Q: The target is an SGNH hydrolase-type esterase domain-containing protein from Oomycota.

Target sequence: MDGWQRCRITDVLGVRNSPRWLVDYALPTFETEIKMQYAPTLVTVFLGANDAALTTGPNARQHVPLDEFRENLVHIIRSITPLLPPRAKILLITPPAVIDSTRSNGDRSNDAAGEYARACVDVASAENVAVVDLHTYFNSNYPVEGERKAFFSDGLHLSAQGNYVTAQLIEAAMNRILDAVDLAHIGGLQLPGFQSLPLAT

Starting nanobody, numbered sequentially like the target: QVQLVESGGGLVQPGGRLRLSCAASGFTESILLTQWYRQSPGTERELVAAIIMRTGDTDYGDSVKGRFTISRDNAKTTVYLEMNSLKPEDTATYYCSALTFEENYWGRGTQVTVSS

A: All structures and binding effects here are computed predictions, not laboratory measurements.

Q: The first trial is L33W/F101Y. The binder's Leu33, in CDR1, rests against target Phe151 and Gln161, and its Phe101, in CDR3, against Gln168 and Ala172. What is the impact on binding strength?

A: Predicted binding strength falls sharply, and the variant has no reliable placement on the target. Tryptophan may crowd the leucine's space, or tyrosine's hydroxyl may be unwelcome near Ala172, but the effects cannot be separated. The starting nanobody remains the best design so far.

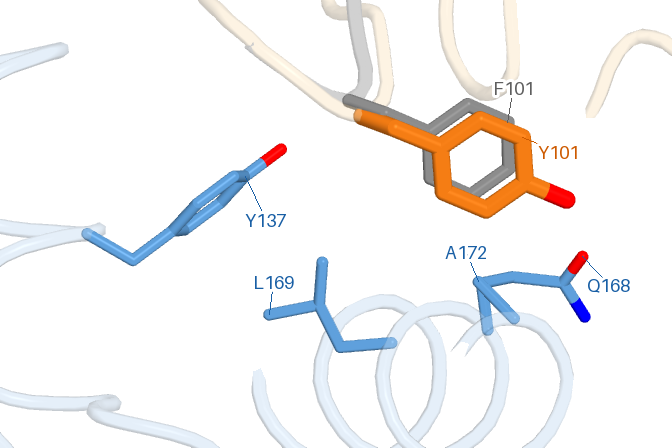
F101Y beside Tyr137, Gln168, Leu169 and Ala172, with the old side chain gray, the new one orange and target residues blue. These views use one predicted model apiece and draw its polar contacts as dashes; the discussion ignores those that don't recur across predictions.

Q: The binder's Leu32, in CDR1, lies against target Gln168. Does L32E improve recognition of the target?

A: No, predicted recognition is much worse, with no convincing bound arrangement. Glutamate probably loses the leucine's nonpolar contact and brings a charge that is costly to shield from water. The change is dropped.

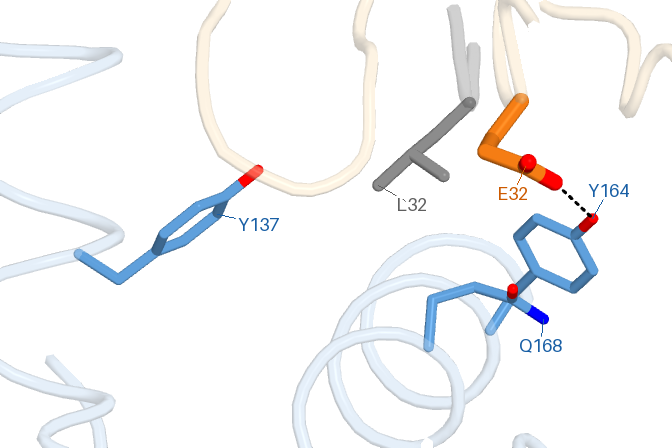
L32E with target Tyr137, Tyr164 and Gln168.

Q: Glu102, in the binder's CDR3, only grazes target Asn141. Is the E102Y variant a weaker or stronger partner?

A: Far weaker, it appears, and its position on the target becomes uncertain. So faint an original contact doesn't explain the loss, though a bulky ring might disturb the loop. Glu102 stays.

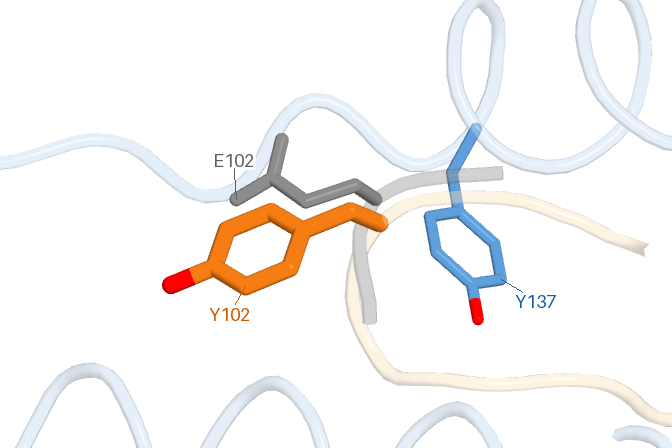
E102Y with target Tyr137.

Q: L32F/L33V alters both CDR1 leucines, which touch the target at Gln168 and at Phe151 and Gln161, respectively. Does affinity improve?

A: No, predicted affinity drops steeply, and no dependable complex emerges. Both replacements are hydrophobic, so shape seems to matter: phenylalanine is larger and flatter than leucine, while valine is shorter and branches next to the backbone. Either could be responsible, and neither is kept.

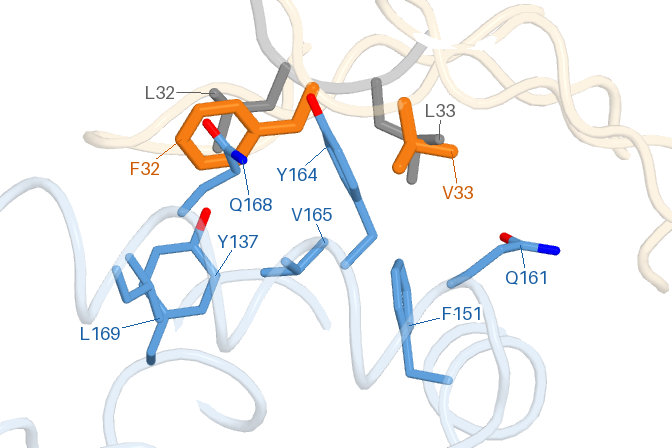
L32F/L33V with target residues including Phe151, Gln161, Tyr164 and Gln168.

Q: The binder's Gln35, in CDR1, hydrogen-bonds to target Tyr142 and Gln161. In which direction does Q35W move binding?

A: Downward: predicted binding deteriorates badly, leaving no trustworthy binding mode. A large, rigid ring probably fits poorly where a slender amide bridges polar groups. The starting nanobody is still the best design so far.

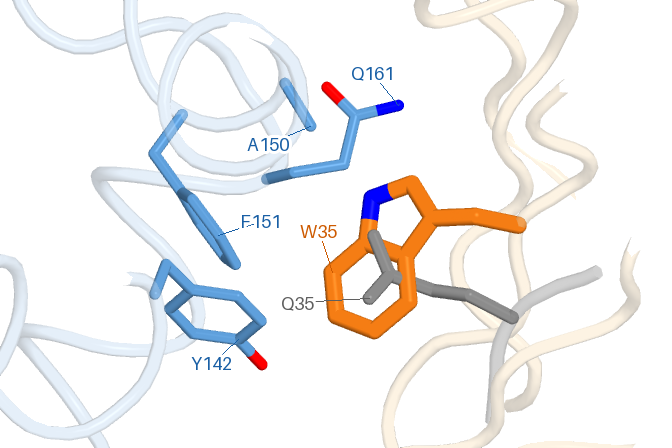
Q35W with target Tyr142, Ala150, Phe151 and Gln161.

Q: Thr55 and Gly56, in the binder's CDR2, make no lasting contact with the target. Suppose T55G/G56N were introduced. What would happen to binding?

A: It would likely improve greatly. The new residues don't touch the target consistently either, but other contacts shift. The binder's Leu32 gains a backbone hydrogen bond to target Tyr164, and its Arg54 forms a salt bridge with Glu171, while its Leu99 leaves Phe151. Glycine and asparagine both tolerate backbone angles common in tight turns, so the pair may reshape CDR2 and reseat the binder. Both changes carry forward in the new best design so far.

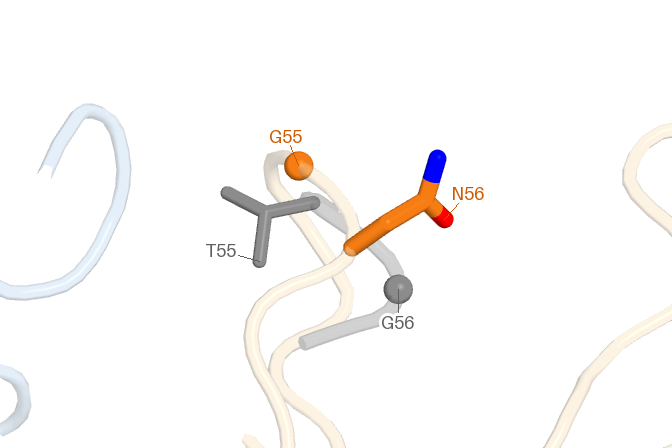
T55G/G56N, with no target residue near enough to be drawn.

Q: On that design, what is the impact of L32N/F101Y? The binder's Leu32 meets target Tyr164 through its backbone and rests on Gln168, and its Phe101 touches Gln168 and Ala172.

A: Computed binding strength decreases greatly, and the complex is no longer well defined. Asparagine is close to leucine in size but polar, so it may spoil the nonpolar contact. Tyr101 has again appeared only alongside another change, leaving its own effect unknown. Both are discarded.

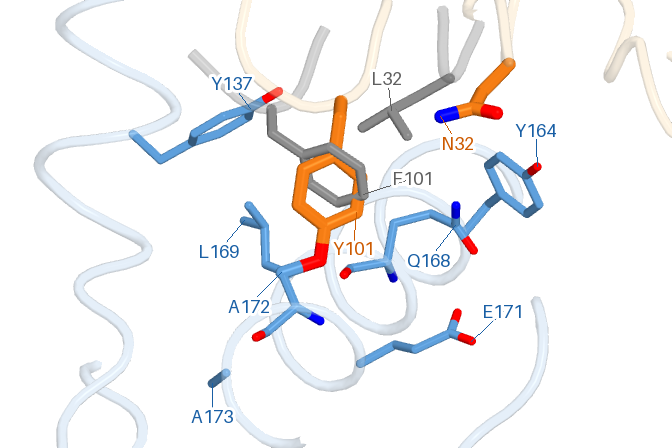
L32N/F101Y with target residues including Tyr164, Gln168, Leu169 and Ala172.

Q: The binder's Asp57, in CDR2, has no persistent target contact, whereas its Leu99, in CDR3, nestles among target Tyr137, Asn141, Tyr142 and Val165. Does D57N/L99M improve recognition?

A: No, modelled recognition worsens markedly, with no credible docking position. Flexible, unbranched methionine may fill that hollow less well than leucine, although losing the charge at 57 could also matter. Neither change is retained.

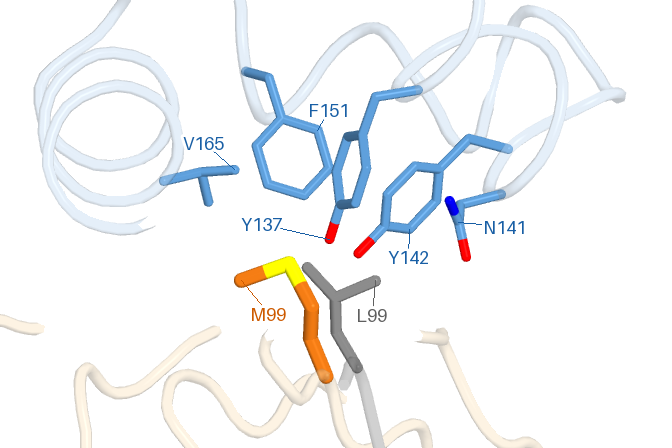
L99M with target Tyr137, Asn141, Tyr142, Phe151 and Val165.

Q: Arg54, in the binder's CDR2, pairs with target Glu171, and Glu103, in CDR3, just brushes Asn141. Does R54K/E103Q make a weaker or stronger partner?

A: Stronger, by the prediction. Lys54 gives up the salt bridge and only skims target Tyr164, Gln103 still brushes Asn141, and the binder's Phe101 gains contact with Leu169. The salt bridge is evidently dispensable. Closer nonpolar packing or the removal of a negative charge may help, but neither change can be credited alone. Both join the best design so far.

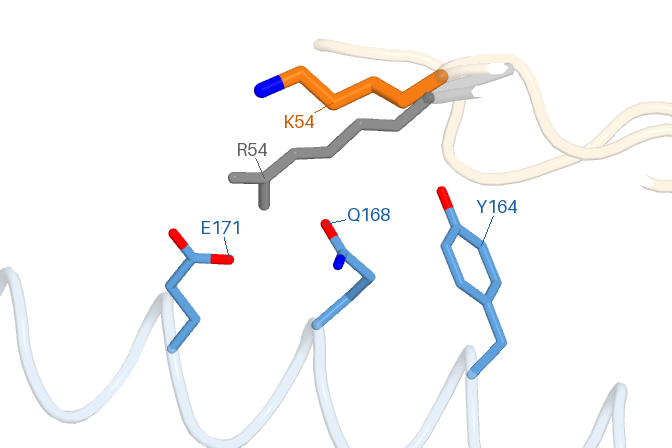
R54K with target Tyr164, Gln168 and Glu171.

Q: The binder's Asp59, in CDR2, lies against target Gln161 and hydrogen-bonds to it. Does D59H improve affinity?

A: No, expected affinity drops substantially. His59 still touches Gln161, but the hydrogen bond is gone. The ring probably cannot place a polar atom where the compact aspartate does, so Asp59 stays.

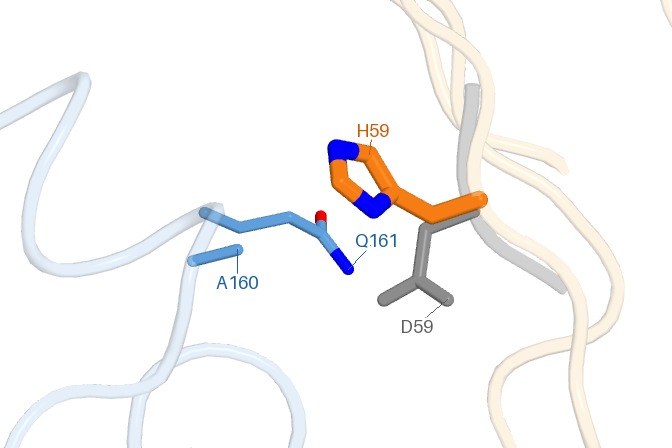
D59H with target Ala160 and Gln161.

Q: Ile52, also in the binder's CDR2, leans on target Tyr164. Which way does binding move with I52F?

A: Upward: modelled binding improves. Phe52 keeps Tyr164 and also reaches Ala160 and Gln161, suggesting that its broad ring covers helix surface that isoleucine leaves open. The binder's Leu33 now meets Tyr164 and its Ala50 meets Gln161, while its framework Glu44 trades contact with Val144 for a salt bridge with Lys149. The binder's Gln35 loses its hydrogen bond to Tyr142. This becomes the best design so far.

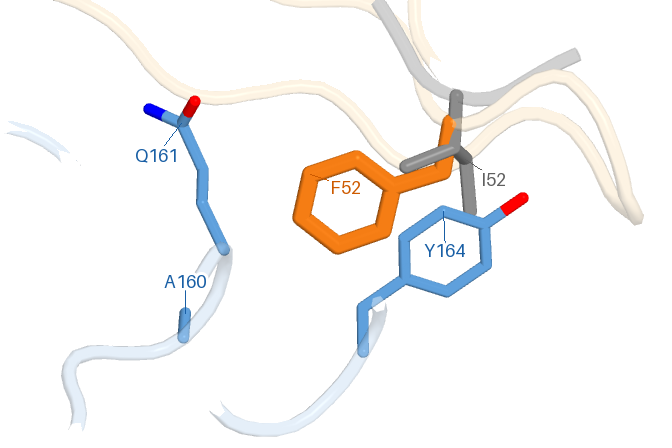
I52F with target Ala160, Gln161 and Tyr164.

Q: The binder's Gln35 now hydrogen-bonds to target Gln161, and its Phe52 covers Ala160, Gln161 and Tyr164. What would happen with Q35F/F52Y?

A: Binding would probably weaken a great deal. Phe35 contacts target Phe151 but cannot supply the hydrogen bond. Tyr52 bonds to the backbone of Gln161 and touches Gln161 and Tyr164, but loses Ala160. The binder's Leu99 regains Phe151 as Leu33 loses it, and its Ala50 and Asp59 no longer rest against Gln161. Given Q35W, the ring at 35 is a plausible cause, though Tyr52 may contribute. The pair is rejected.

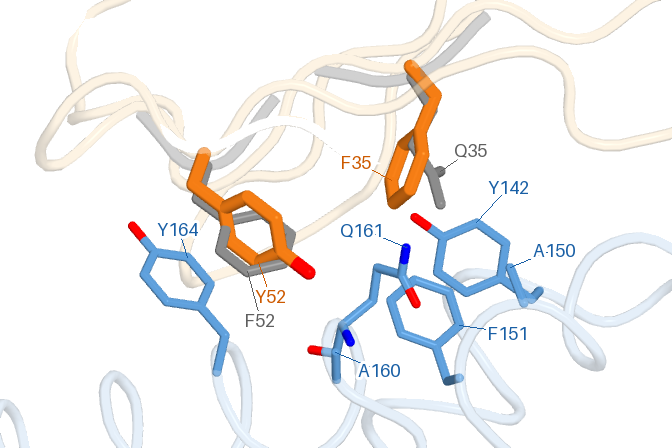
Q35F/F52Y with target residues including Phe151, Ala160, Gln161 and Tyr164.

Q: The binder's Asp59 bonds to and touches target Gln161. Its Asn104, in CDR3, lies against Asn141 and Tyr142, hydrogen-bonding to the former through its backbone and also to the latter. What is the impact of D59N/N104S?

A: Predicted binding strength is essentially unaffected. Asn59 keeps the hydrogen bond, suggesting that this matters more than the charge. Ser104 holds on to Asn141 and adds a bond to its backbone, but loses Tyr142. The binder may compensate, since its Gln35 switches from Gln161 to Tyr142 and its Trp106 also meets Tyr142. Near target Gln161, Leu33 gains contact and Ala50 loses it. The best design so far stands.

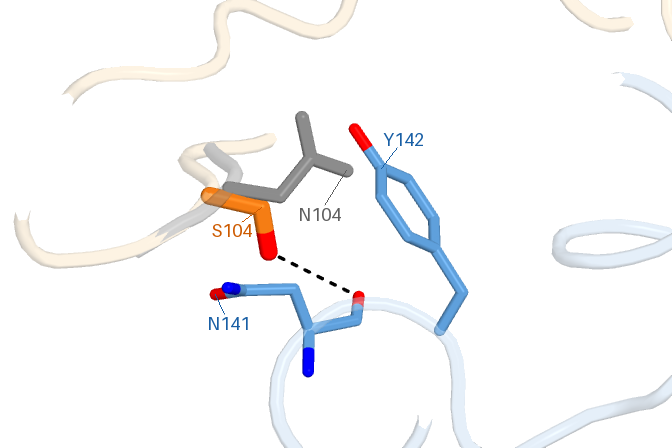
N104S with target Asn141 and Tyr142.

Q: Does N104D, at that same binder contact with target Asn141 and Tyr142, improve recognition?

A: No, computed recognition is far worse, and the binder's placement is unreliable. Aspartate has nearly the shape of asparagine, but it is charged and its side chain cannot donate a hydrogen bond. With serine tolerated in the previous pair, this site seems to prefer a neutral polar group. Asn104 stays.

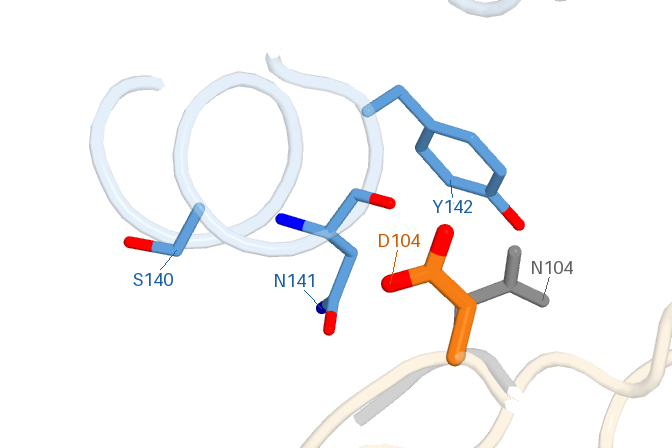
N104D laid onto the earlier design's pose, with target Ser140, Asn141 and Tyr142.

Q: The binder's Phe101 sits against target Gln168, Leu169 and Ala172. Is F101L a weaker or stronger partner?

A: Apparently neither. Leu101 loses Gln168 but keeps Leu169 and Ala172, so this patch seems to need hydrophobic cover without requiring an aromatic ring. With no clear gain, Phe101 remains.

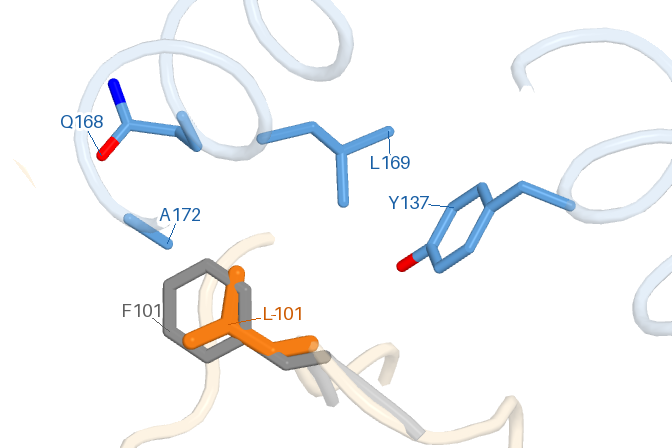
F101L with target Tyr137, Gln168, Leu169 and Ala172.

Q: The binder's Met53, in CDR2, makes only glancing contact with target Tyr164, as its Glu102 does with Asn141. Does M53F/E102S improve affinity?

A: No, predicted affinity is about steady. Phe53 makes a backbone hydrogen bond to Tyr164, Ser102 stays marginal, and the salt bridge from the binder's Glu44 to Lys149 disappears. These shifts may offset each other. Serine's acceptance at 102 hints that tyrosine's trouble there comes from bulk more than lost charge. Neither change is adopted.

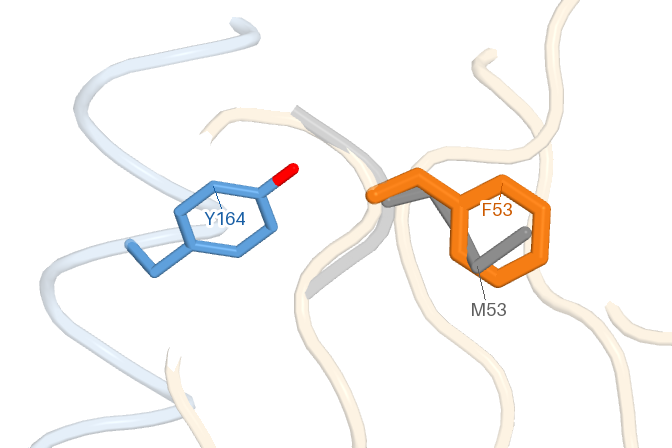
M53F with target Tyr164.

Q: Which design is best overall?

A: The one carrying I52F/R54K/T55G/G56N/E103Q, which is predicted to bind far better than the start, with a confidently modelled interface.

Final sequence: QVQLVESGGGLVQPGGRLRLSCAASGFTESILLTQWYRQSPGTERELVAAIFMKGNDTDYGDSVKGRFTISRDNAKTTVYLEMNSLKPEDTATYYCSALTFEQNYWGRGTQVTVSS

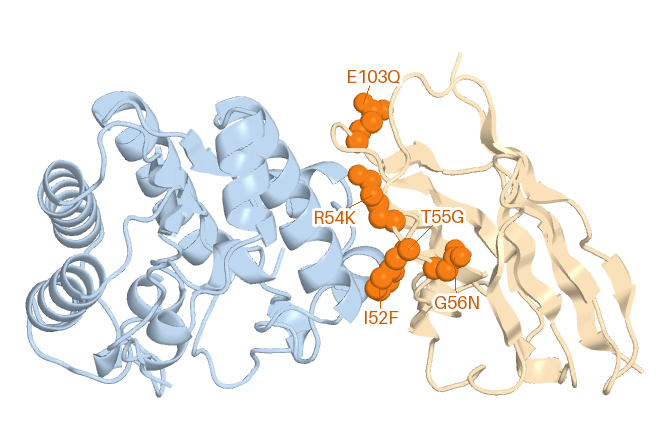
The whole final complex, with the target pale blue, the binder pale orange and side chains that differ from the start as orange spheres.

Q: What does this target want from a binder?

A: The predictions favor well-fitted hydrophobic side chains along the target helix from Ala160 to Ala172. That means binder leucines at 32, against Gln168, and 33, against Phe151 and Tyr164, with phenylalanine at 52 over Ala160, Gln161 and Tyr164. Leucine at 99 sits between Tyr137, Tyr142 and Val165, and phenylalanine or leucine at 101 covers Leu169 and Ala172.

They also favor compact hydrogen-bonding groups: glutamine at 35 and aspartate or asparagine at 59 for target Gln161, and asparagine or perhaps serine at 104 for Asn141. Gly55 with Asn56, and Lys54 with Gln103, are favored as pairs, possibly through indirect effects. The binder's framework Tyr37, Arg45 and Trp106 surround target Glu147, and Leu47 meets Ala150, though none was varied.

The changes to avoid, by these predictions, are aromatic rings at binder positions 35, 59 and 102 and negative charges at 32 and 104. Other replacements for Leu32, Leu33 and Leu99 also look risky, although those appeared only in pairs.